Substitutions in a minibinder against a Bdellovibrionales ferredoxin domain protein

The target was a (2Fe-2S) ferredoxin domain-containing protein from Bdellovibrionales.

Target sequence: MKTYNTPWSTGSIFICSKCGGSFDNPEMAEKLKTELRIHLKDQDGNKKIRVMVSGCLNVCIDNEQAVVYQPVSGVTETFTIGSNLEENIQEMKGILGKKLESV

Starting binder sequence: MSEEEVKETVMMIGKEMLEAFAEAENGSSSSSSVDIVDPEEFAQAVAQLTMNVFKGLGMSEETLKNAEKIADEIEENPKEFKEEVKKEMS

The predicted pose of the binder on its target:
């Protein structure tokens, strides 16, 4: 594995942009990115975790939003969250909080 | 994933990462701030992060081969890749 530099210190979140099509919310990934970046800024975590929209990662499941967490070093984590924006925002806030505590 | 599909994903990740590098360099997201991003550092980061993610997801051997080809092209042509990403950002 080659080394590389990133402007974040803990890890990155990739939200698949294609999943929203399966549950009639194609803007889900962008809306999540926006809300989670606001949350991270409020938690002084915006330079630790970078939330990004990735495009297709070939991990979509019907009626679920795929999300990937890539730590700066360590094992890639893949998971899905639901199809409801407000519930997804709350679930991701919890996940991000946990990632920020473990550093 | 075909080579075309991999490239599309790489371009979307590239757009996100160019913004991140520009913000870190200048503290702003203005379009002029992307011009100072080091293309070699940027291209290496996109290529390696994408490969790490694809490998971590357990993508097929075909997808990983296509991704490695694109990653190599990016690292060999960093200035061209950065300009390509800039055009996608409008």
């Amino acid at each position: 594995m080659k080394t590389y530099n990133t402007p974040w210190s803990t890890g990155s979140i990739f939200i698949c942009s294609k999943c929203g099509g399966s549950f009639d919310n194609p803007e889900m990934a962008e809306k999540l990115k926006t809300e989670l970046r606001i949350h991270l800024k409020d938690q002084d975590g915006n330079k630790k975790i970078r939330v990004m929209v990735s495009g297709c990662l070939n991990v979509c499941i019907d009626n679920e939003q795929a999300v990937v967490y890539q730590p700066v070093s360590g094992v890639t984590e893949t998971f899905t969250i639901g199809s409801n924006l407000e519930e997804n925002i709350q679930e991701m806030k919890g996940i991000l909080g946990k990632k920020l505590e473990s550093v | 994933m075909s080579e075309e599909e991999v490239k599309e994903t790489v371009m979307m990740i590239g757009k996100e990462m160019l913004e991140a590098f520009a913000e870190a360099e200048n503290g702003s997201s203005s379009s002029s701030s992307v011009d100072i991003v080091d293309p070699e550092e940027f291209a290496q980061a996109v290529a390696q992060l994408t490969m790490n993610v694809f490998k971590g997801l357990g993508m097929s051997e075909e997808t990983l081969k296509n991704a490695e080809k694109i990653a190599d092209e990016i690292e060999e042509n960093p200035k061209e890749f950065k300009e390509e990403v800039k055009k996608e950002m409008s």

All structures and effects on binding were predicted by computation rather than measured.

In trial 1, the predicted effect of the binder substitutions Glu23Ile and Ala45Met was a reduction in binding, so the starting design remained the running best. Met45 in helix 3 reached beyond target Tyr4 to Asn5 and Thr6, but Ile23 in helix 1 gave up a salt bridge to target Arg50. The added packing may not have repaid that loss.

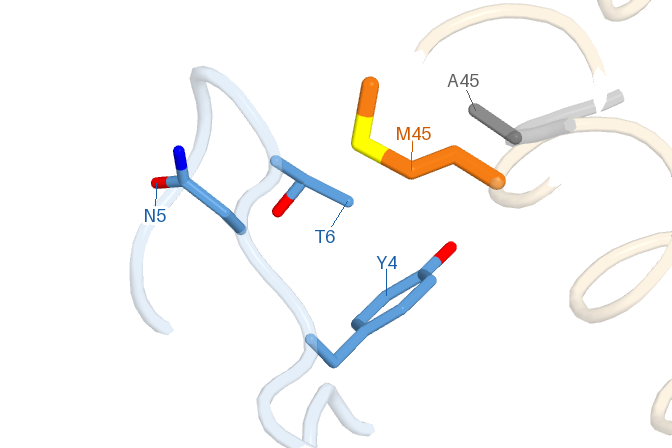
Ala45Met beside target Tyr4, Asn5 and Thr6, with the old side chain gray, the new one orange and target residues blue. In every panel, a dashed line is a polar contact in that particular model; only those that persist from model to model count as bonds in the text.

After Glu23Leu and Leu49Phe in trial 2, predicted binding was worse than that of the running best. Phe49 in helix 3 kept leucine's contacts with target Tyr4, Trp8, Phe14 and Gln70 and added Thr6. Leu23 made no lasting contact, again suggesting that the charge at this position was useful.

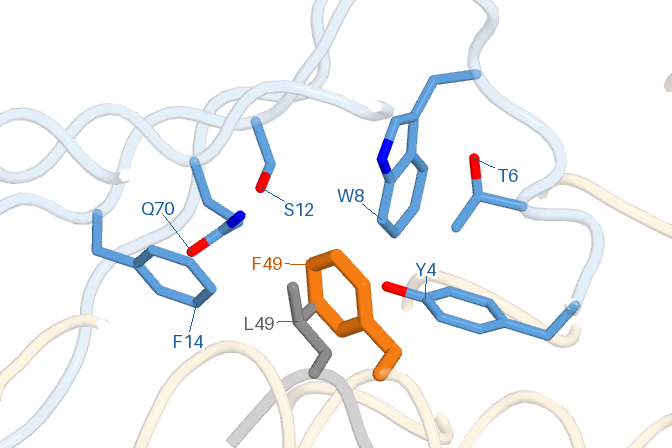
Leu49Phe among target Tyr4, Thr6, Trp8, Phe14 and Gln70.

Under Glu41Asn and Val53Ser in trial 3, modelled binding was impaired. Binder position 41 had little contact to lose, whereas position 53 in helix 3 exchanged packing against target Phe14 and Gln70 for a hydrogen bond to Gln70. A small polar side chain was probably a poor partner for the aromatic ring.

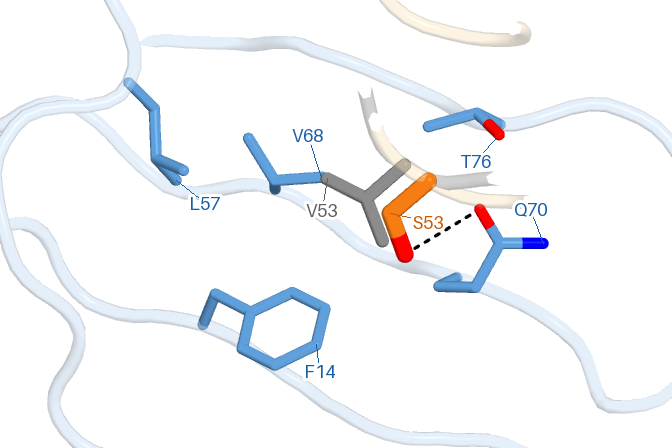
Val53Ser near target Phe14, Val68 and Gln70.

The computed effect of Leu57Phe and Glu75Met in trial 4 was a reduction in binding. Binder Leu57 had rested against target Leu57, Val59, Val68 and Thr78; phenylalanine lost the first of these and gained Ala66. Binder Leu49 also left target Trp8, so the larger ring may have shifted helix 3. Position 75 in helix 4 stayed off the interface.

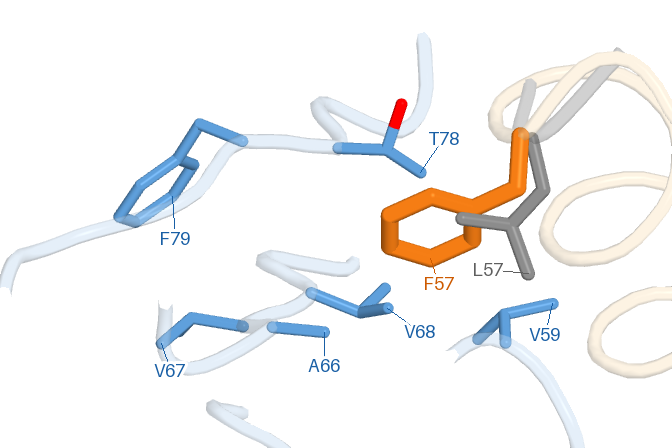
Leu57Phe near target Val59, Ala66, Val68 and Thr78, with the old binder laid onto the new pose.

After Leu49Ile and Asn52Asp in trial 5, predicted binding was better than that of the running best, and both were carried forward. Ile49 kept target Tyr4, Trp8 and Phe14 but released Gln70. Asp52 traded packing against target Met1 and a hydrogen bond to Tyr4 for a bond from its own backbone to target Thr76. Isoleucine's branching may have suited the aromatic patch, although neither substitution was tested alone.

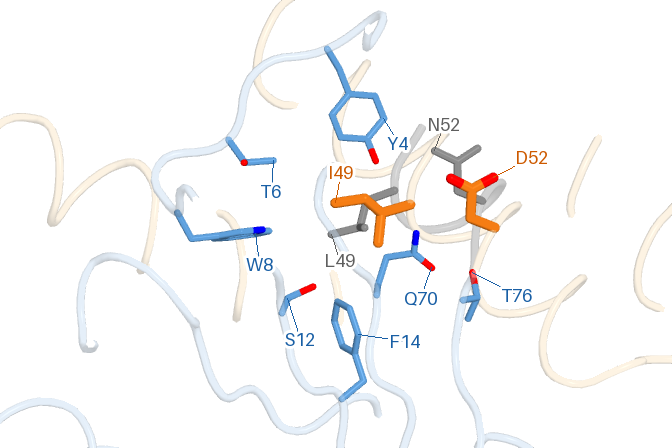
Leu49Ile and Asn52Asp with target Tyr4, Trp8, Phe14, Gln70 and Thr76.

Binding under Phe21Tyr and Gln44Leu in trial 6 was predicted to be impaired. Tyr21 in helix 1 lay against target Pro7, as phenylalanine had. Leu44 in helix 3 lost glutamine's hydrogen bond to the target Thr3 backbone and its packing against Tyr4. Binder Thr9 also lost its bond to the target Cys56 backbone, so the cost may have been spread out.

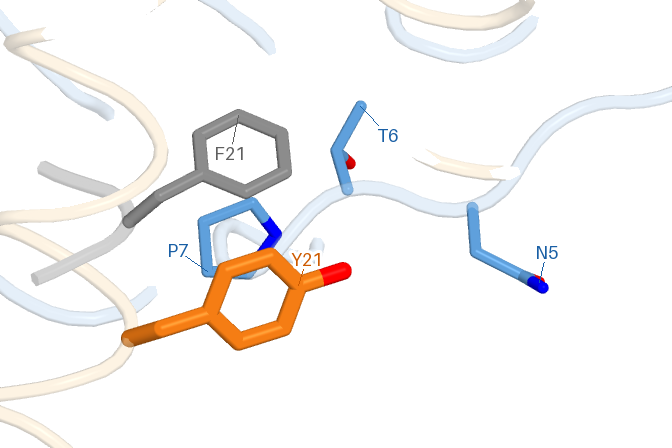
Phe21Tyr beside target Asn5, Thr6 and Pro7.

In trial 7, the modelled effect of Glu16Asp and Phe21Tyr was weaker binding. Glu16 in helix 1 had formed salt bridges with target Lys33 and Arg37 while lying against Met52 and Val53. The shorter aspartate gained target Arg50 but lost Lys33 and Val53. That lost reach may have outweighed a new hydrogen bond from Tyr21 to the target Asn5 backbone.

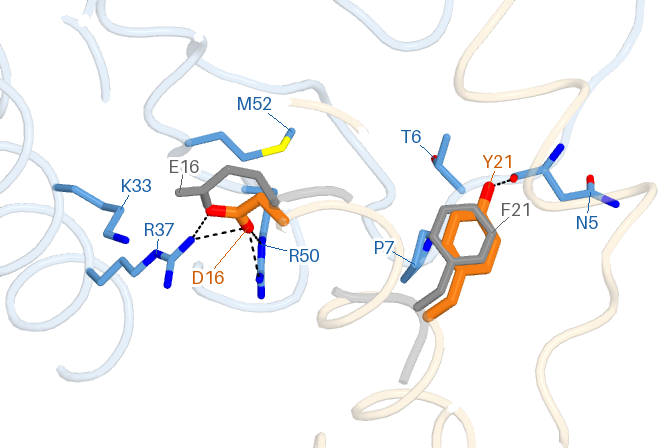
Glu16Asp and Phe21Tyr with target Asn5, Pro7, Lys33, Arg37 and Arg50.

After Ala20Gly and Phe21Arg in trial 8, computed binding fell below that of the running best. Gly20 surrendered alanine's packing against target Trp8 and Arg50, and Arg21 swapped target Pro7 for a hydrogen bond to Asn5. The loss of nonpolar contact probably mattered, and glycine may also have loosened helix 1.

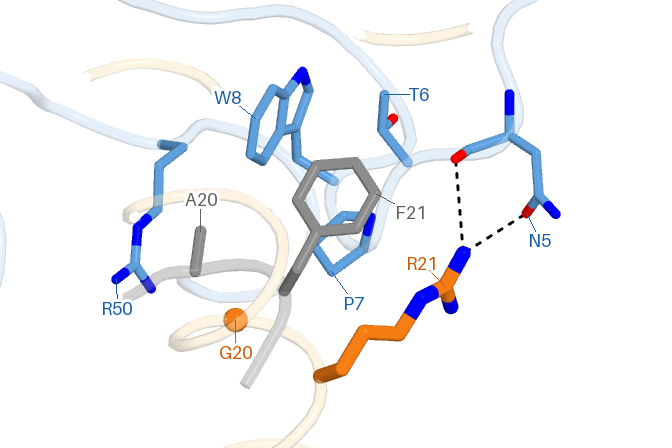
Ala20Gly and Phe21Arg near target Asn5, Pro7, Trp8 and Arg50.

Under Glu16Met and Ile49Gln in trial 9, predicted binding was severely impaired. The pair removed the charge facing target Lys33 and Arg37 and put a polar amide where isoleucine had met the aromatic patch. The binder could not be placed reliably, so no new contacts were available to explain the result.

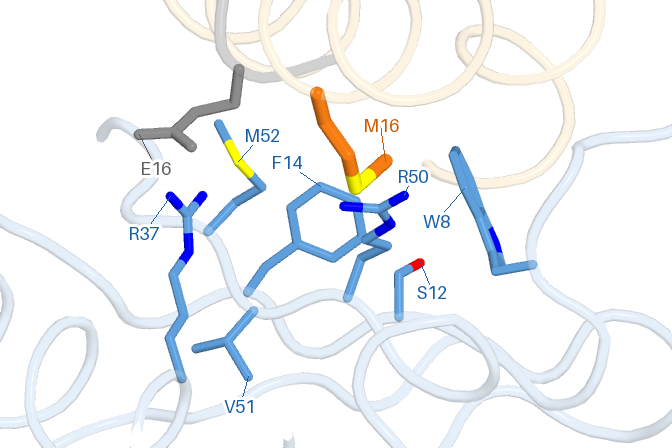
Glu16Met with target Trp8, Phe14, Arg37, Arg50 and Met52.

The predicted effect of Gln44Leu and Gln48Tyr in trial 10 was an improvement in binding, and both joined the running best. Both helix 3 side chains packed against target Tyr4, plausibly giving its ring enough nonpolar cover to offset the lost hydrogen bond to Thr3. Binder Ile49 and Asp52 also gained contact with target Gln70. Leu44 had missed Tyr4 in trial 6, so its fit may have depended on Tyr48.

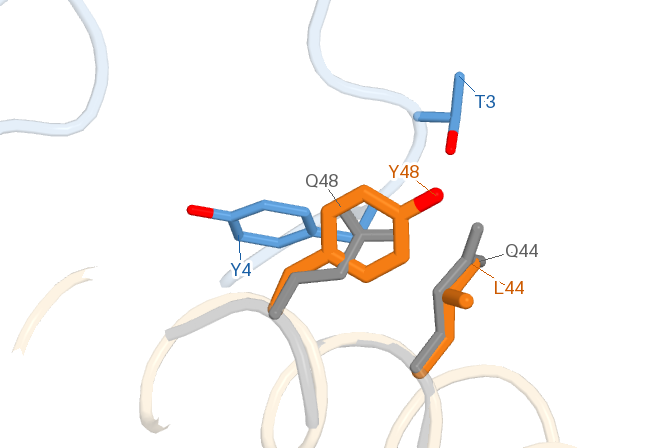
Gln44Leu and Gln48Tyr beside target Thr3 and Tyr4.

After Thr9Asn and Glu16Asp in trial 11, modelled binding was worse than that of the running best. Asn9 in helix 1 kept threonine's bond to the target Cys56 backbone and added one to Gly55. Asp16 paired with target Lys33, Arg37 and Arg50 but no longer reached Val53. The extra polar contacts apparently did not compensate.

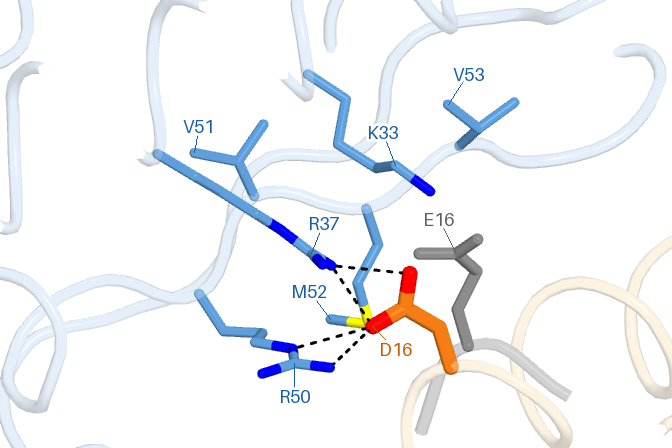
Glu16Asp among target Lys33, Arg37, Arg50 and Val53.

Under Glu16Asp and Tyr48His in trial 12, computed binding was impaired. Asp16 again gained target Arg50 at the expense of Lys33 and Val53. His48 kept target Tyr4 and added Lys2, but binder Ile49 lost its packing against target Gln70, and Asp52 its hydrogen bond there. Either substitution could have been responsible.

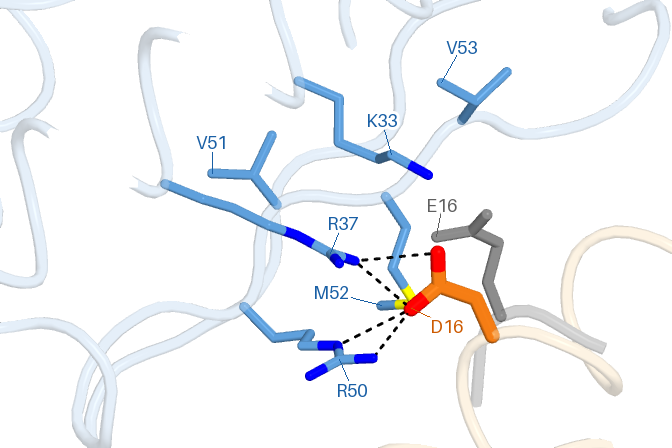
Glu16Asp near target Arg37, Arg50, Met52 and Val53.

In trial 13, the effect of Glu16Asp and Phe21Tyr, now on a binder carrying Leu44 and Tyr48, was a predicted reduction in binding. As in trial 7, Tyr21 bonded to the target Asn5 backbone while Asp16 lost target Lys33 and Val53. The changes in helix 3 had not made this exchange favorable.

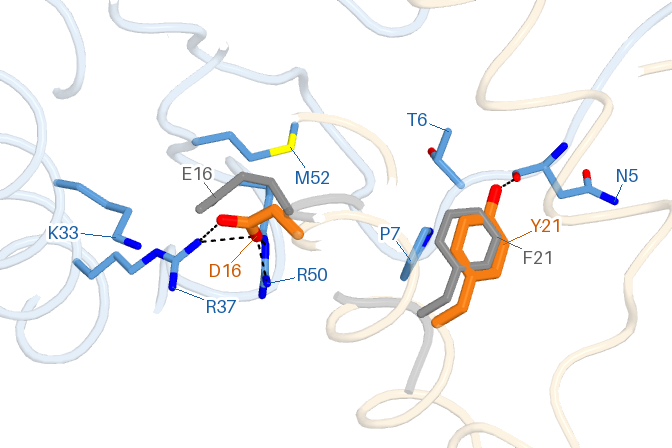
Glu16Asp and Phe21Tyr beside target Asn5, Pro7, Arg37, Arg50 and Met52.

After Met17Phe and Phe21Leu in trial 14, predicted binding was far worse than that of the running best. Met17 in helix 1 had spanned target Trp8 and Met52; phenylalanine kept Trp8 but turned toward Tyr4 and Thr6. Leu21 still met target Pro7. Binder Ile13, Glu16 and Leu44 lost packing against target Phe14, Val53 and Tyr4, respectively, suggesting that a rigid ring at position 17 may have disturbed both helices.

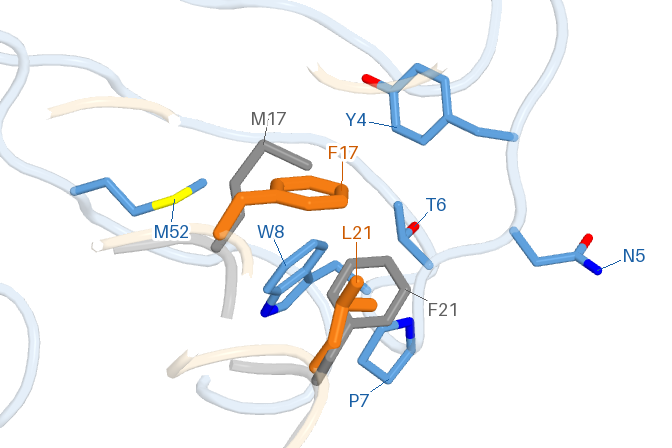
Met17Phe and Phe21Leu with target Tyr4, Thr6, Pro7, Trp8 and Met52.

Binding under Glu16Asp and Asp52Asn in trial 15 was modelled as impaired. Asp16 once more left target Lys33 and Val53 for Arg50. Neutral Asn52 stayed against target Gln70 but lacked the hydrogen bond to it and the salt bridge to target Lys2 that aspartate made in the running best. Both changes plausibly contributed.

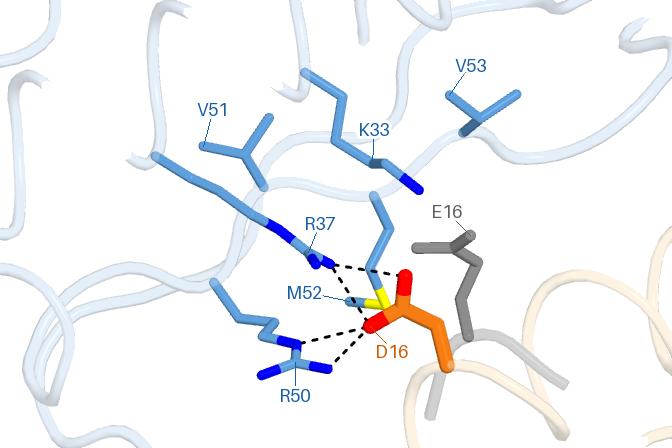
Glu16Asp with target Lys33, Arg37, Arg50, Met52 and Val53.

The computed effect of Glu41Pro and Asp52Glu in trial 16 was a reduction in binding. Glu52 kept the charge but lost target Lys2 and Gln70, bonding instead through its backbone to target Thr76, which suggested that length mattered too. Pro41 lost contact with target Asn5 and may have altered the local shape of helix 3.

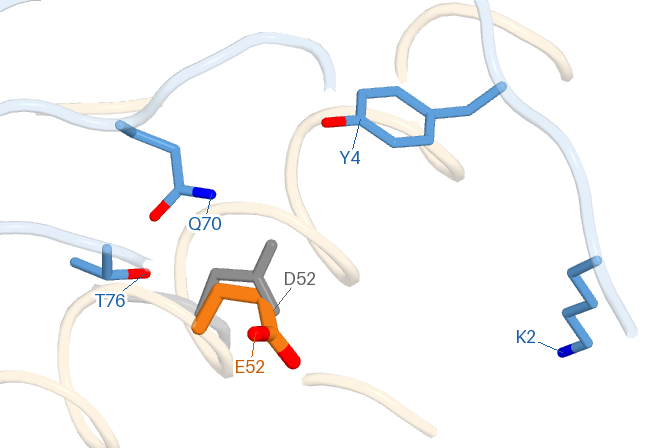
Asp52Glu near target Lys2, Tyr4, Gln70 and Thr76.

After Thr9Phe and Val53Thr in trial 17, predicted binding fell far below that of the running best. Phe9 lost the hydrogen bond to target Cys56 and lay against Phe14, Ser54 and Leu57. Binder Met12 and Ile13 changed partners, as though the bulky ring had displaced helix 1. Thr53 traded target Val68 for Gln70 and brought a more polar side chain against Phe14.

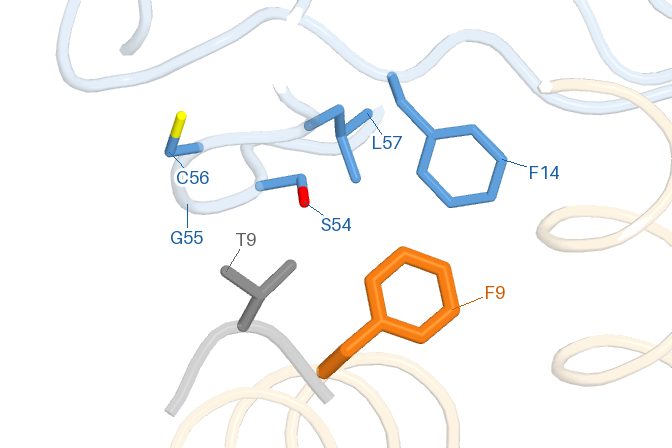
Thr9Phe among target Phe14, Ser54, Gly55, Cys56 and Leu57.

Under Glu16Gly and Ala20Asp in trial 18, modelled binding was greatly impaired. Gly16 only grazed target Met52, losing glutamate's salt bridges and its hydrogen bond to the target Val53 backbone. Asp20 gained a salt bridge to target Arg50 but left Trp8. An acid one helical turn away apparently could not replace Glu16.

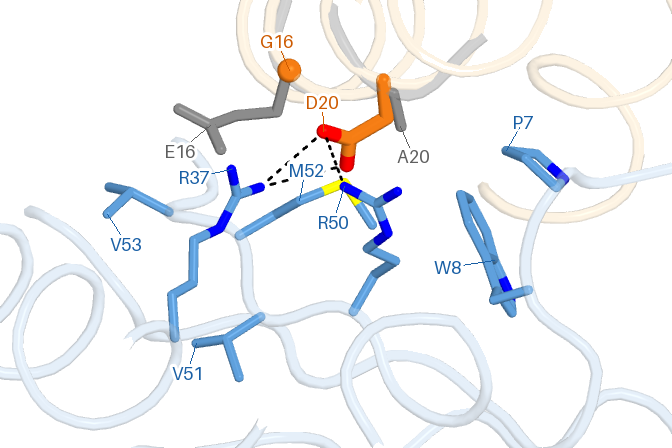
Glu16Gly and Ala20Asp with target Trp8, Arg37, Arg50, Met52 and Val53.

The best design overall came from trial 10 and carried Gln44Leu, Gln48Tyr, Leu49Ile and Asn52Asp. Its predicted binding was far better than that of the starting design, and its interface was modelled with confidence.

Final binder sequence: MSEEEVKETVMMIGKEMLEAFAEAENGSSSSSSVDIVDPEEFALAVAYITMDVFKGLGMSEETLKNAEKIADEIEENPKEFKEEVKKEMS

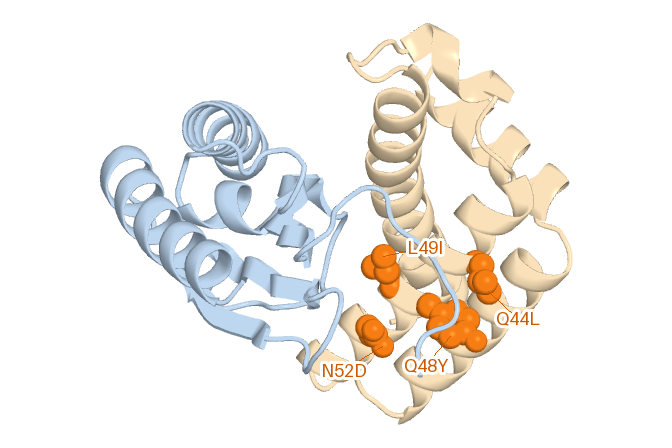
The final complex, with the target pale blue, the binder pale orange and side chains that differ from the start as orange spheres.

Because substitutions came in pairs, preferences at single positions remained inferences. On binder helix 3, the predictions favored nonpolar cover for the target's aromatic residues: Leu44 and Tyr48 against target Tyr4, Ile49 against target Tyr4, Trp8 and Phe14, and Val53 against target Phe14 and Val68. They also favored leucine at position 57 and a short acid at 52, within reach of target Lys2 and Gln70.

On helix 1, the predictions favored the original residues. Glu16 combined a charge for target Lys33 and Arg37 with the length to reach Val53, and every design that replaced it fared worse. Around it, the binder did best with small, hydrogen-bonding Thr9, flexible Met17, compact Ala20, Phe21 against target Pro7, and acidic Glu23 facing target Arg50. The predictions argued against aromatic rings at binder positions 9, 17, 49 and 57, polar side chains at 49 and 53, and glycine at 16 or 20.